# Side-chain substitutions in a minibinder against a heme oxygenase

The target was the biliverdin-producing heme oxygenase from Sphingomonadaceae.

Target sequence: MRRETGAAHGRVDGLFGACDLATEQGYGTFLRAQAVAWETLRPLLDDGSLARADALRRDLDALGLAVPPPLRNVDLPEMATAGHDYVLEGSRLGSAVLLRQLRAASPALAERAGAYLLESGDTAGWKLLSTRLQNEGGVHDSNDKIVEDALFVFDLFERSWHAVDMSPANIS

Starting binder: MAALFLWAGEVDGEEVVMGARGPTSEAQAESLIRAAREVLEEEPLSPSQRRLAEAMLRYLERIREEIRRSR

Co-folded model of the target and the binder:
Amino acid sequence: MRRETGAAHGRVDGLFGACDLATEQGYGTFLRAQAVAWETLRPLLDDGSLARADALRRDLDALGLAVPPPLRNVDLPEMATAGHDYVLEGSRLGSAVLLRQLRAASPALAERAGAYLLESGDTAGWKLLSTRLQNEGGVHDSNDKIVEDALFVFDLFERSWHAVDMSPANIS
Amino acid sequence: MAALFLWAGEVDGEEVVMGARGPTSEAQAESLIRAAREVLEEEPLSPSQRRLAEAMLRYLERIREEIRRSR
């Protein structure tokens, strides 16, 4: 289980890790890439996750950036599963860390466009996710299903980065 | 910048941290380490959240050491 999700984590982390949050350009690229994924996932999002996606739209507007379109040809399930939420909720603690990094590196950027990281850093949803993983793991007997659904989201974020990186503005 | 998917969770009672190998410089890694320490010091974390934040800090420290050794 760890091995398969570890590989997907590594690919996504490597791609997004190239963005420099300390600069407006790097932070804008980070936000745009995140936004492709969040806009793609929007039909599946509960209220807490919608708040993250909406804050992201506000940050893009504050930076004068358009909200990018969602990915095409994505077969979304009818509703989010524990595996999908595993990825989204597990990123909240990291978002709290990233916000503090942004604040230290560029207080002006953090004040102007830090809403996504602030909303994402709210860890109240963790208790709910932990309970779901315990319950659903037992019902489905399927760490494989949880892994598959987690990989779906990790791969979505990878595809979303490539969608931004392939734009004419980034080819040069 | 790293760790756009700096992720921490608990699976089967085991802490799992996935983070940025993306910090390509010691300075980026140091910045993330300082931020993670501040989270541990300043955020009202539950015991389980604290364990994951500590695991994340250890992960980031390992990444910094790997950068130091590779260059």
């Amino acid at each position: 289980m760890r091995r398969e999700t570890g590989a997907a984590h590594g690919r996504v982390d490597g791609l997004f890790g190239a963005c420099d949050l300390a600069t407006e350009q790097g932070y804008g690229t980070f936000l745009r890439a995140q936004a492709v994924a969040w806009e793609t996932l929007r039909p599946l999002l509960d209220d807490g996750s919608l708040a993250r996606a909406d804050a992201l739209r506000r940050d893009l507007d504050a930076l004068g950036l358009a909200v990018p379109p969602p990915l095409r040809n994505v077969d979304l399930p009818e509703m989010a599963t524990a595996g999908h939420d595993y990825v989204l909720e597990g990123s909240r603690l990291g978002s709290a860390v990233l916000l503090r990094q942004l604040r230290a590196a560029s207080p002006a950027l953090a004040e102007r466009a830090g809403a996504y990281l602030l909303e994402s850093g709210d860890t109240a949803g963790w208790k709910l996710l932990s309970t779901r993983l315990q319950n659903e793991g037992g019902v489905h007997d399927s760490n494989d299903k949880i892994v598959e659904d987690a990989l779906f989201v990790f791969d979505l974020f990878e595809r979303s980065w490539h969608a931004v990186d392939m734009s004419p503005a980034n080819i040069s | 910048m790293a760790a756009l998917f700096l992720w921490a969770g608990e699976v089967d009672g085991e802490e799992v941290v996935m983070g940025a190998r993306g910090p390509t410089s010691e300075a980026q890694a140091e910045s993330l380490i300082r931020a993670a320490r501040e989270v541990l010091e300043e955020e009202p974390l539950s015991p389980s959240q604290r364990r994951l934040a500590e695991a994340m800090l250890r992960y980031l420290e390992r990444i910094r050491e790997e950068i130091r050794r590779s260059r």

All structures and binding changes described here were predicted by computer rather than measured.

## The strands and first helix

The first mutant combined A20L, S31G and E42D. Binder A20, on the second strand, only grazed target D13. In the first helix, S31 brushed target Q101, and E42 formed a salt bridge with target R100. The mutant was predicted to perform better than the starting design and became the parent, the design on which further substitutions were made. The binder shifted, and L20 rested against target F157 and E158, while D42 kept the salt bridge. Leucine's larger nonpolar surface may have helped, though no substitution was tested alone.

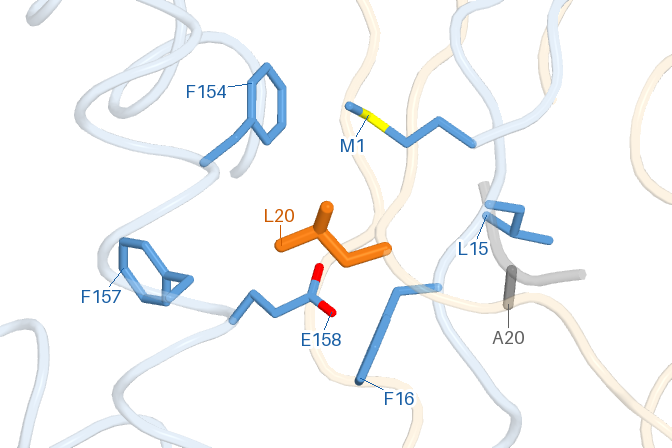
A20L with target F154, F157 and E158, the old binder overlaid on the new pose, showing the old side chain in gray, the new in orange and target residues in blue. In every panel, a dashed line is a polar contact in that particular model; the description keeps to bonds found in a majority of the models.

Next came E10Y, V16L and V39S. Binder E10 skimmed target Y86, L129 and S130, V16 had no consistent partner, and V39 lay against target A96 and V97. Introducing these substitutions sharply lowered predicted binding. The mutant could not be placed reliably, but a small polar serine plausibly made a poor replacement for valine on that nonpolar patch.

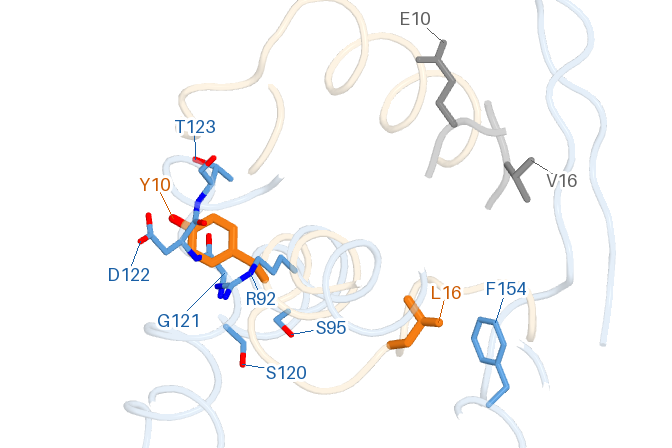
E10Y and V16L overlaid on the parent's pose, with target R92, S95, T123 and F154.

L6R and R21K altered a first-strand leucine lying on target G94 and a loop arginine touching target F16. Next to the parent, this mutant was expected to bind far worse. No dependable pose emerged. Glycine leaves its helix backbone exposed to close packing, which may suit leucine better than a long, charged arginine.

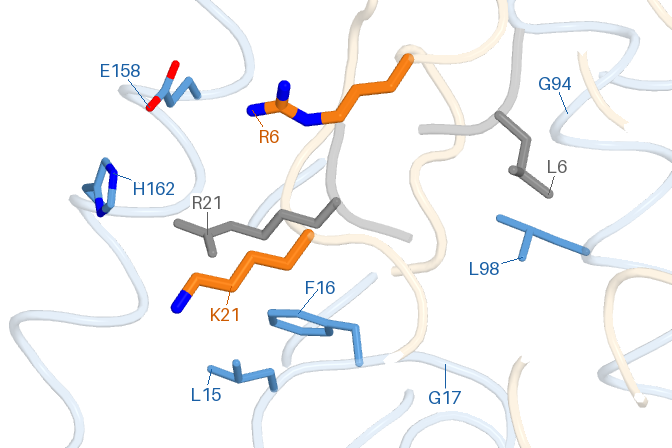
R21K and L6R with target F16, G94, L98 and E158.

L4F was paired with V16R. Binder L4, on the first strand, touched target W161 and made a backbone hydrogen bond to target Q34, while V16 lacked a steady contact. The predicted effect on affinity was beneficial, and this mutant became the parent. In a shifted pose, F4 kept the hydrogen bond and nestled among target F30, A33, Q34, F157 and W161. Binder T24 reached target D13, but R16 found no regular partner. The aromatic packing looked favorable, yet the gain could also have come from R16 or the repositioning.

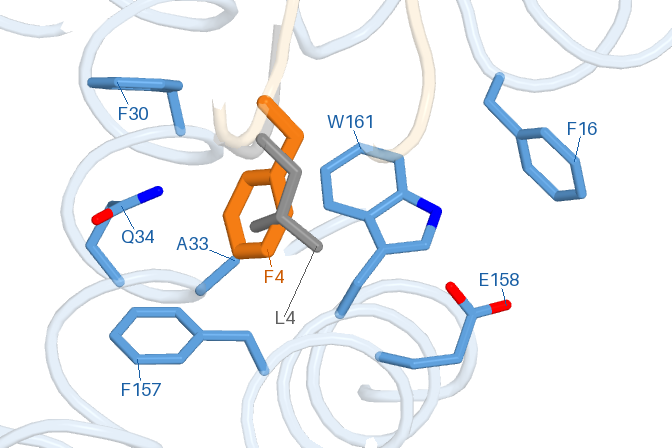
L4F with target F30, A33, Q34, F157 and W161.

L6H and V39Q replaced the binder's contacts with target G94 and with target A96 and V97, respectively. With both in place, modelled binding fell steeply. The binding mode was uncertain, and the likely cost was putting polar groups at two nonpolar contacts.

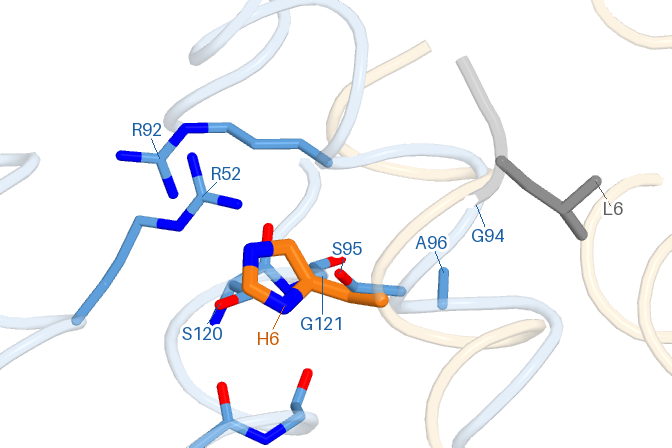
L6H overlaid on the parent's pose, with target R92, G94, S95 and A96.

Another mutant carried L6Y, Q28N and E43L. Binder L6 sat on target G94, Q28 in the first helix grazed target Q101, and loop residue E43 paired with target R100. This binder was predicted to grip the target worse than the parent. Y6 only skimmed target G90, S91 and G94, and N28 stayed peripheral. L43 touched target R100 and T123 but could not pair with a charge, and the salt bridges from binder E38 to target R100 and binder R21 to target E158 also vanished. Looser packing and lost charge pairs probably both mattered.

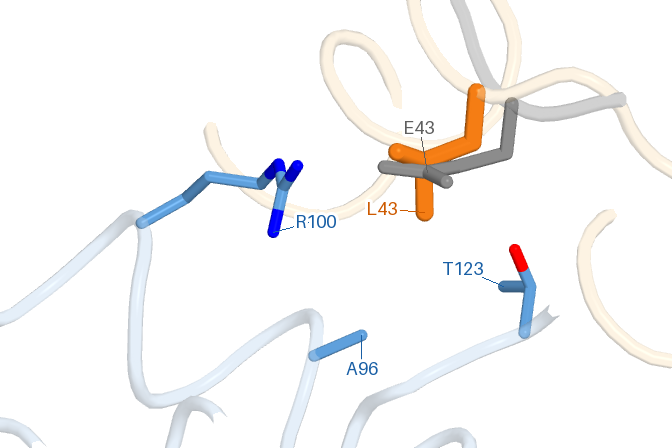
E43L with target A96, R100 and T123.

## The N-terminus, loops and helices

M1V was combined with L6H. Binder M1 lay against target C19, F30 and W161, and L6 against target G94. The mutant was predicted to perform far worse than the parent. V1 touched only target D20, H6 made glancing contacts, and binder F4 lost target F30, A33 and its hydrogen bond to Q34. The shorter valine apparently could not reach the aromatic cluster, although histidine may have shared the blame.

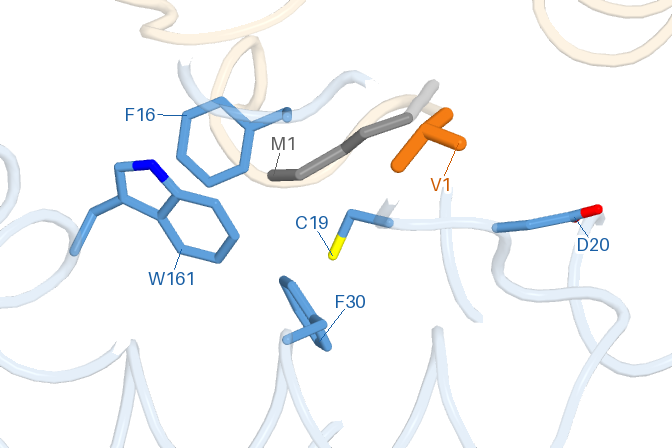
M1V with target C19, D20, F30 and W161.

A2G, G31L and E38N followed. Binder A2 and G31 each brushed target Q101, while E38 in the first helix formed a salt bridge with target R100. Introducing the three greatly lowered predicted binding. Without a trustworthy pose the cause remained open, but neutral asparagine removed a charge partner for R100, and leucine may have crowded position 31.

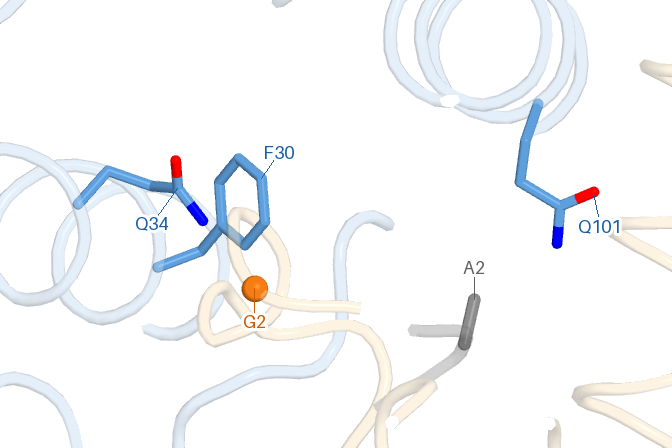
A2G overlaid on the parent's pose, with target F30, Q34 and Q101.

The next mutant carried R21Q, G31Y and L52D. Binder R21, though near the like charge of target R11, paired with target E158, lay on W161 and hydrogen-bonded to H162. Binder G31 grazed target Q101, and L52 in the second helix grazed target L93. Next to the parent, the mutant was modelled as binding much worse. Its placement was unreliable. Losing the arginine's salt bridge, adding bulk at 31 or putting a charge beside a leucine could each have hurt.

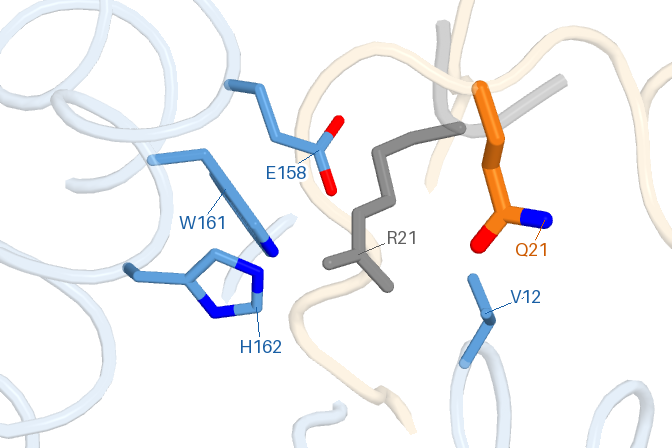
R21Q overlaid on the parent's pose, with target E158, W161 and H162.

D12H and A36V changed a loop aspartate hydrogen-bonded to target N143 and a first-helix alanine resting on target V97. The expected effect on affinity was strongly detrimental. H12 had no stable partner, and although V36 still met V97, the binder moved and its R21 lost the salt bridge to target E158. The missing hydrogen bond or valine's extra bulk may have unseated it.

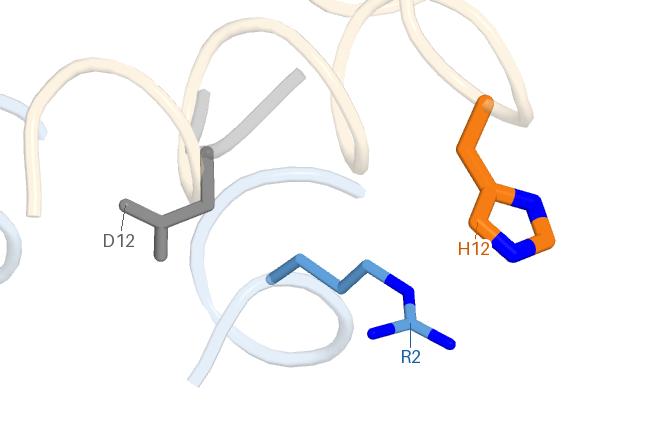
D12H with target R2, the old binder overlaid on the new pose.

V39I, L45V and L52I exchanged aliphatic side chains. Binder V39 touched target A96 and V97, loop residue L45 touched target W126, and L52 skimmed target L93. With these in place, predicted binding fell a long way. I39 added target R100, and I52 picked up W126 as V45 let it go. More distant contacts disappeared, including binder V11 with target Y86. These modest changes did not readily explain so large a loss.

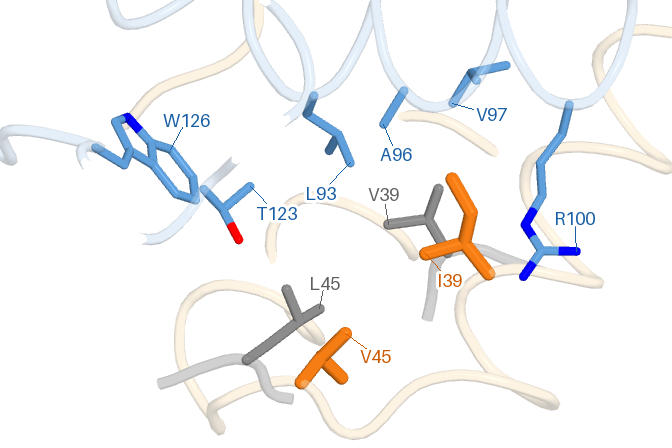
V39I and L45V with target A96, V97, R100 and W126.

## The aromatic patch and its surroundings

F5Y was paired with L20V. Binder F5, on the first strand, fitted among target V87, S91, F154 and F157, while L20 lightly touched target F154, F157 and E158. This binder's predicted grip was far weaker than the parent's. Y5 hydrogen-bonded to S91 but lost V87 and F154, V20 touched only E158, and binder F4 lost several contacts. The new hydrogen bond seemingly did not repay the lost nonpolar packing.

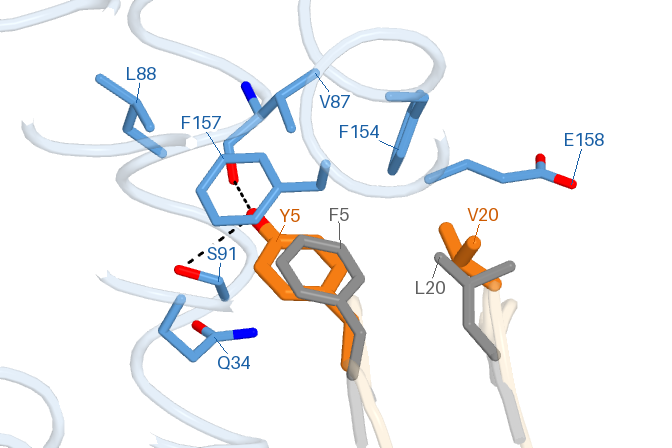
F5Y and L20V with target V87, S91, F154, F157 and E158.

D12H, L20E and R21H came together. Binder D12 bonded to target N143, L20 bordered target F154, F157 and E158, and R21 engaged target E158, W161 and H162. The mutant was predicted to perform much worse than the parent. No convincing pose was found. Adding a negative charge while removing a positive one beside target E158 probably caused repulsion.

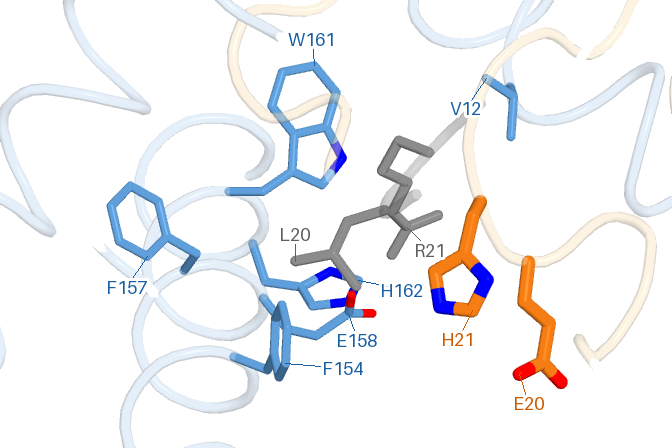
R21H and L20E overlaid on the parent's pose, with target F157, E158, W161 and H162.

F4L and F5M changed neighboring phenylalanines. Binder F4 contacted target F30, A33, Q34, F157 and W161, and F5 contacted target V87, S91, F154 and F157. Introducing the pair raised predicted binding, and this mutant became the parent. The restored L4 kept F157, W161 and the backbone bond to Q34, while M5 retained all of phenylalanine's partners. Flexible methionine may have fitted more comfortably, though the contacts alone did not explain the gain. Position 4 evidently did not require a ring.

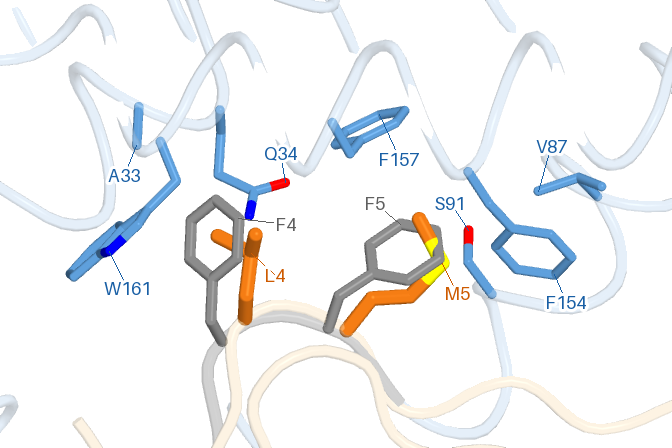
F4L and F5M with target Q34, V87, S91, F154, F157 and W161.

E38I and L52Y replaced a binder glutamate lying against target R100 and a leucine at the edge of target L93. Next to the parent, this mutant was expected to bind far worse. Its pose could not be established. Isoleucine removed a negative charge near R100, and tyrosine may have been too bulky at 52.

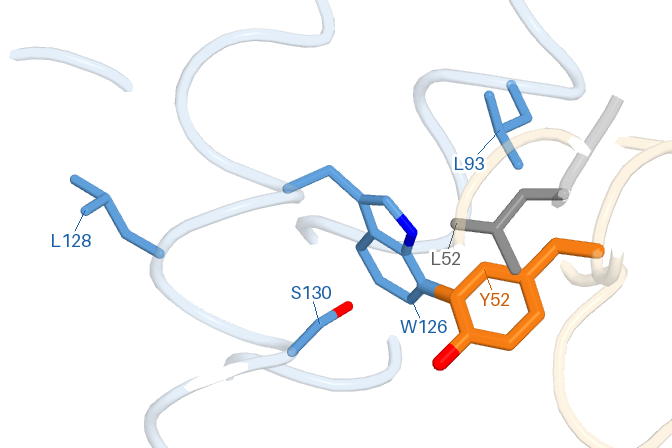
L52Y with target L93, W126, L128 and S130.

## The whole interface

The best design was the F4L/F5M mutant, which differed from the start by F5M, V16R, A20L, S31G and E42D. It had a confidently modelled interface and was predicted to bind far better than the starting binder.

Final binder: MAALMLWAGEVDGEERVMGLRGPTSEAQAEGLIRAAREVLEDEPLSPSQRRLAEAMLRYLERIREEIRRSR

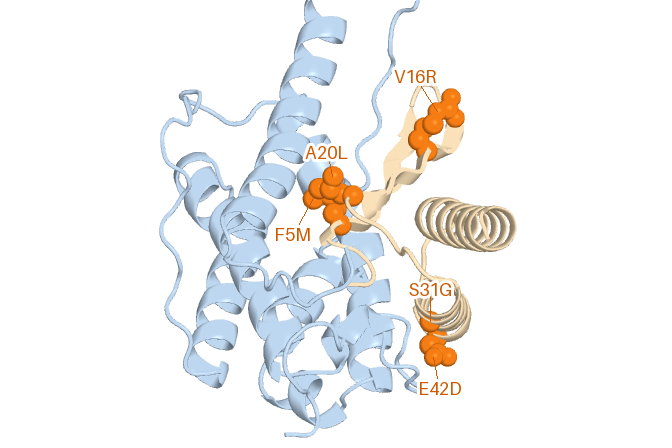
The final complex, with the target in pale blue, the binder in pale orange and side chains differing from the start as orange spheres.

Because substitutions always came in groups, preferences at single positions remain inferences. The predictions favor a nonpolar first strand: binder M1 on target F30, L4 on target F157 and W161, M5 and W7 around target V87 and F154, and leucine at 6 near target G94 and V97. Backbone hydrogen bonds from binder positions 4, 8 and 10 to target Q34, G90 and Y86 hold that strand in place.

They also favor small nonpolar residues at binder positions 35, 36 and 39 over target V97, with binder A53 and M56 covering target L93. Around these, they favor complementary charges: binder R21 for target E158, and acidic residues at 38, 42 and 43 near target R100. Changes to avoid, judging by the mutants that carried them, include polar or aromatic replacements at 6, polar groups at 5 or 39, bulk at 31, an acid at 20, and replacing D12, R21 or L52.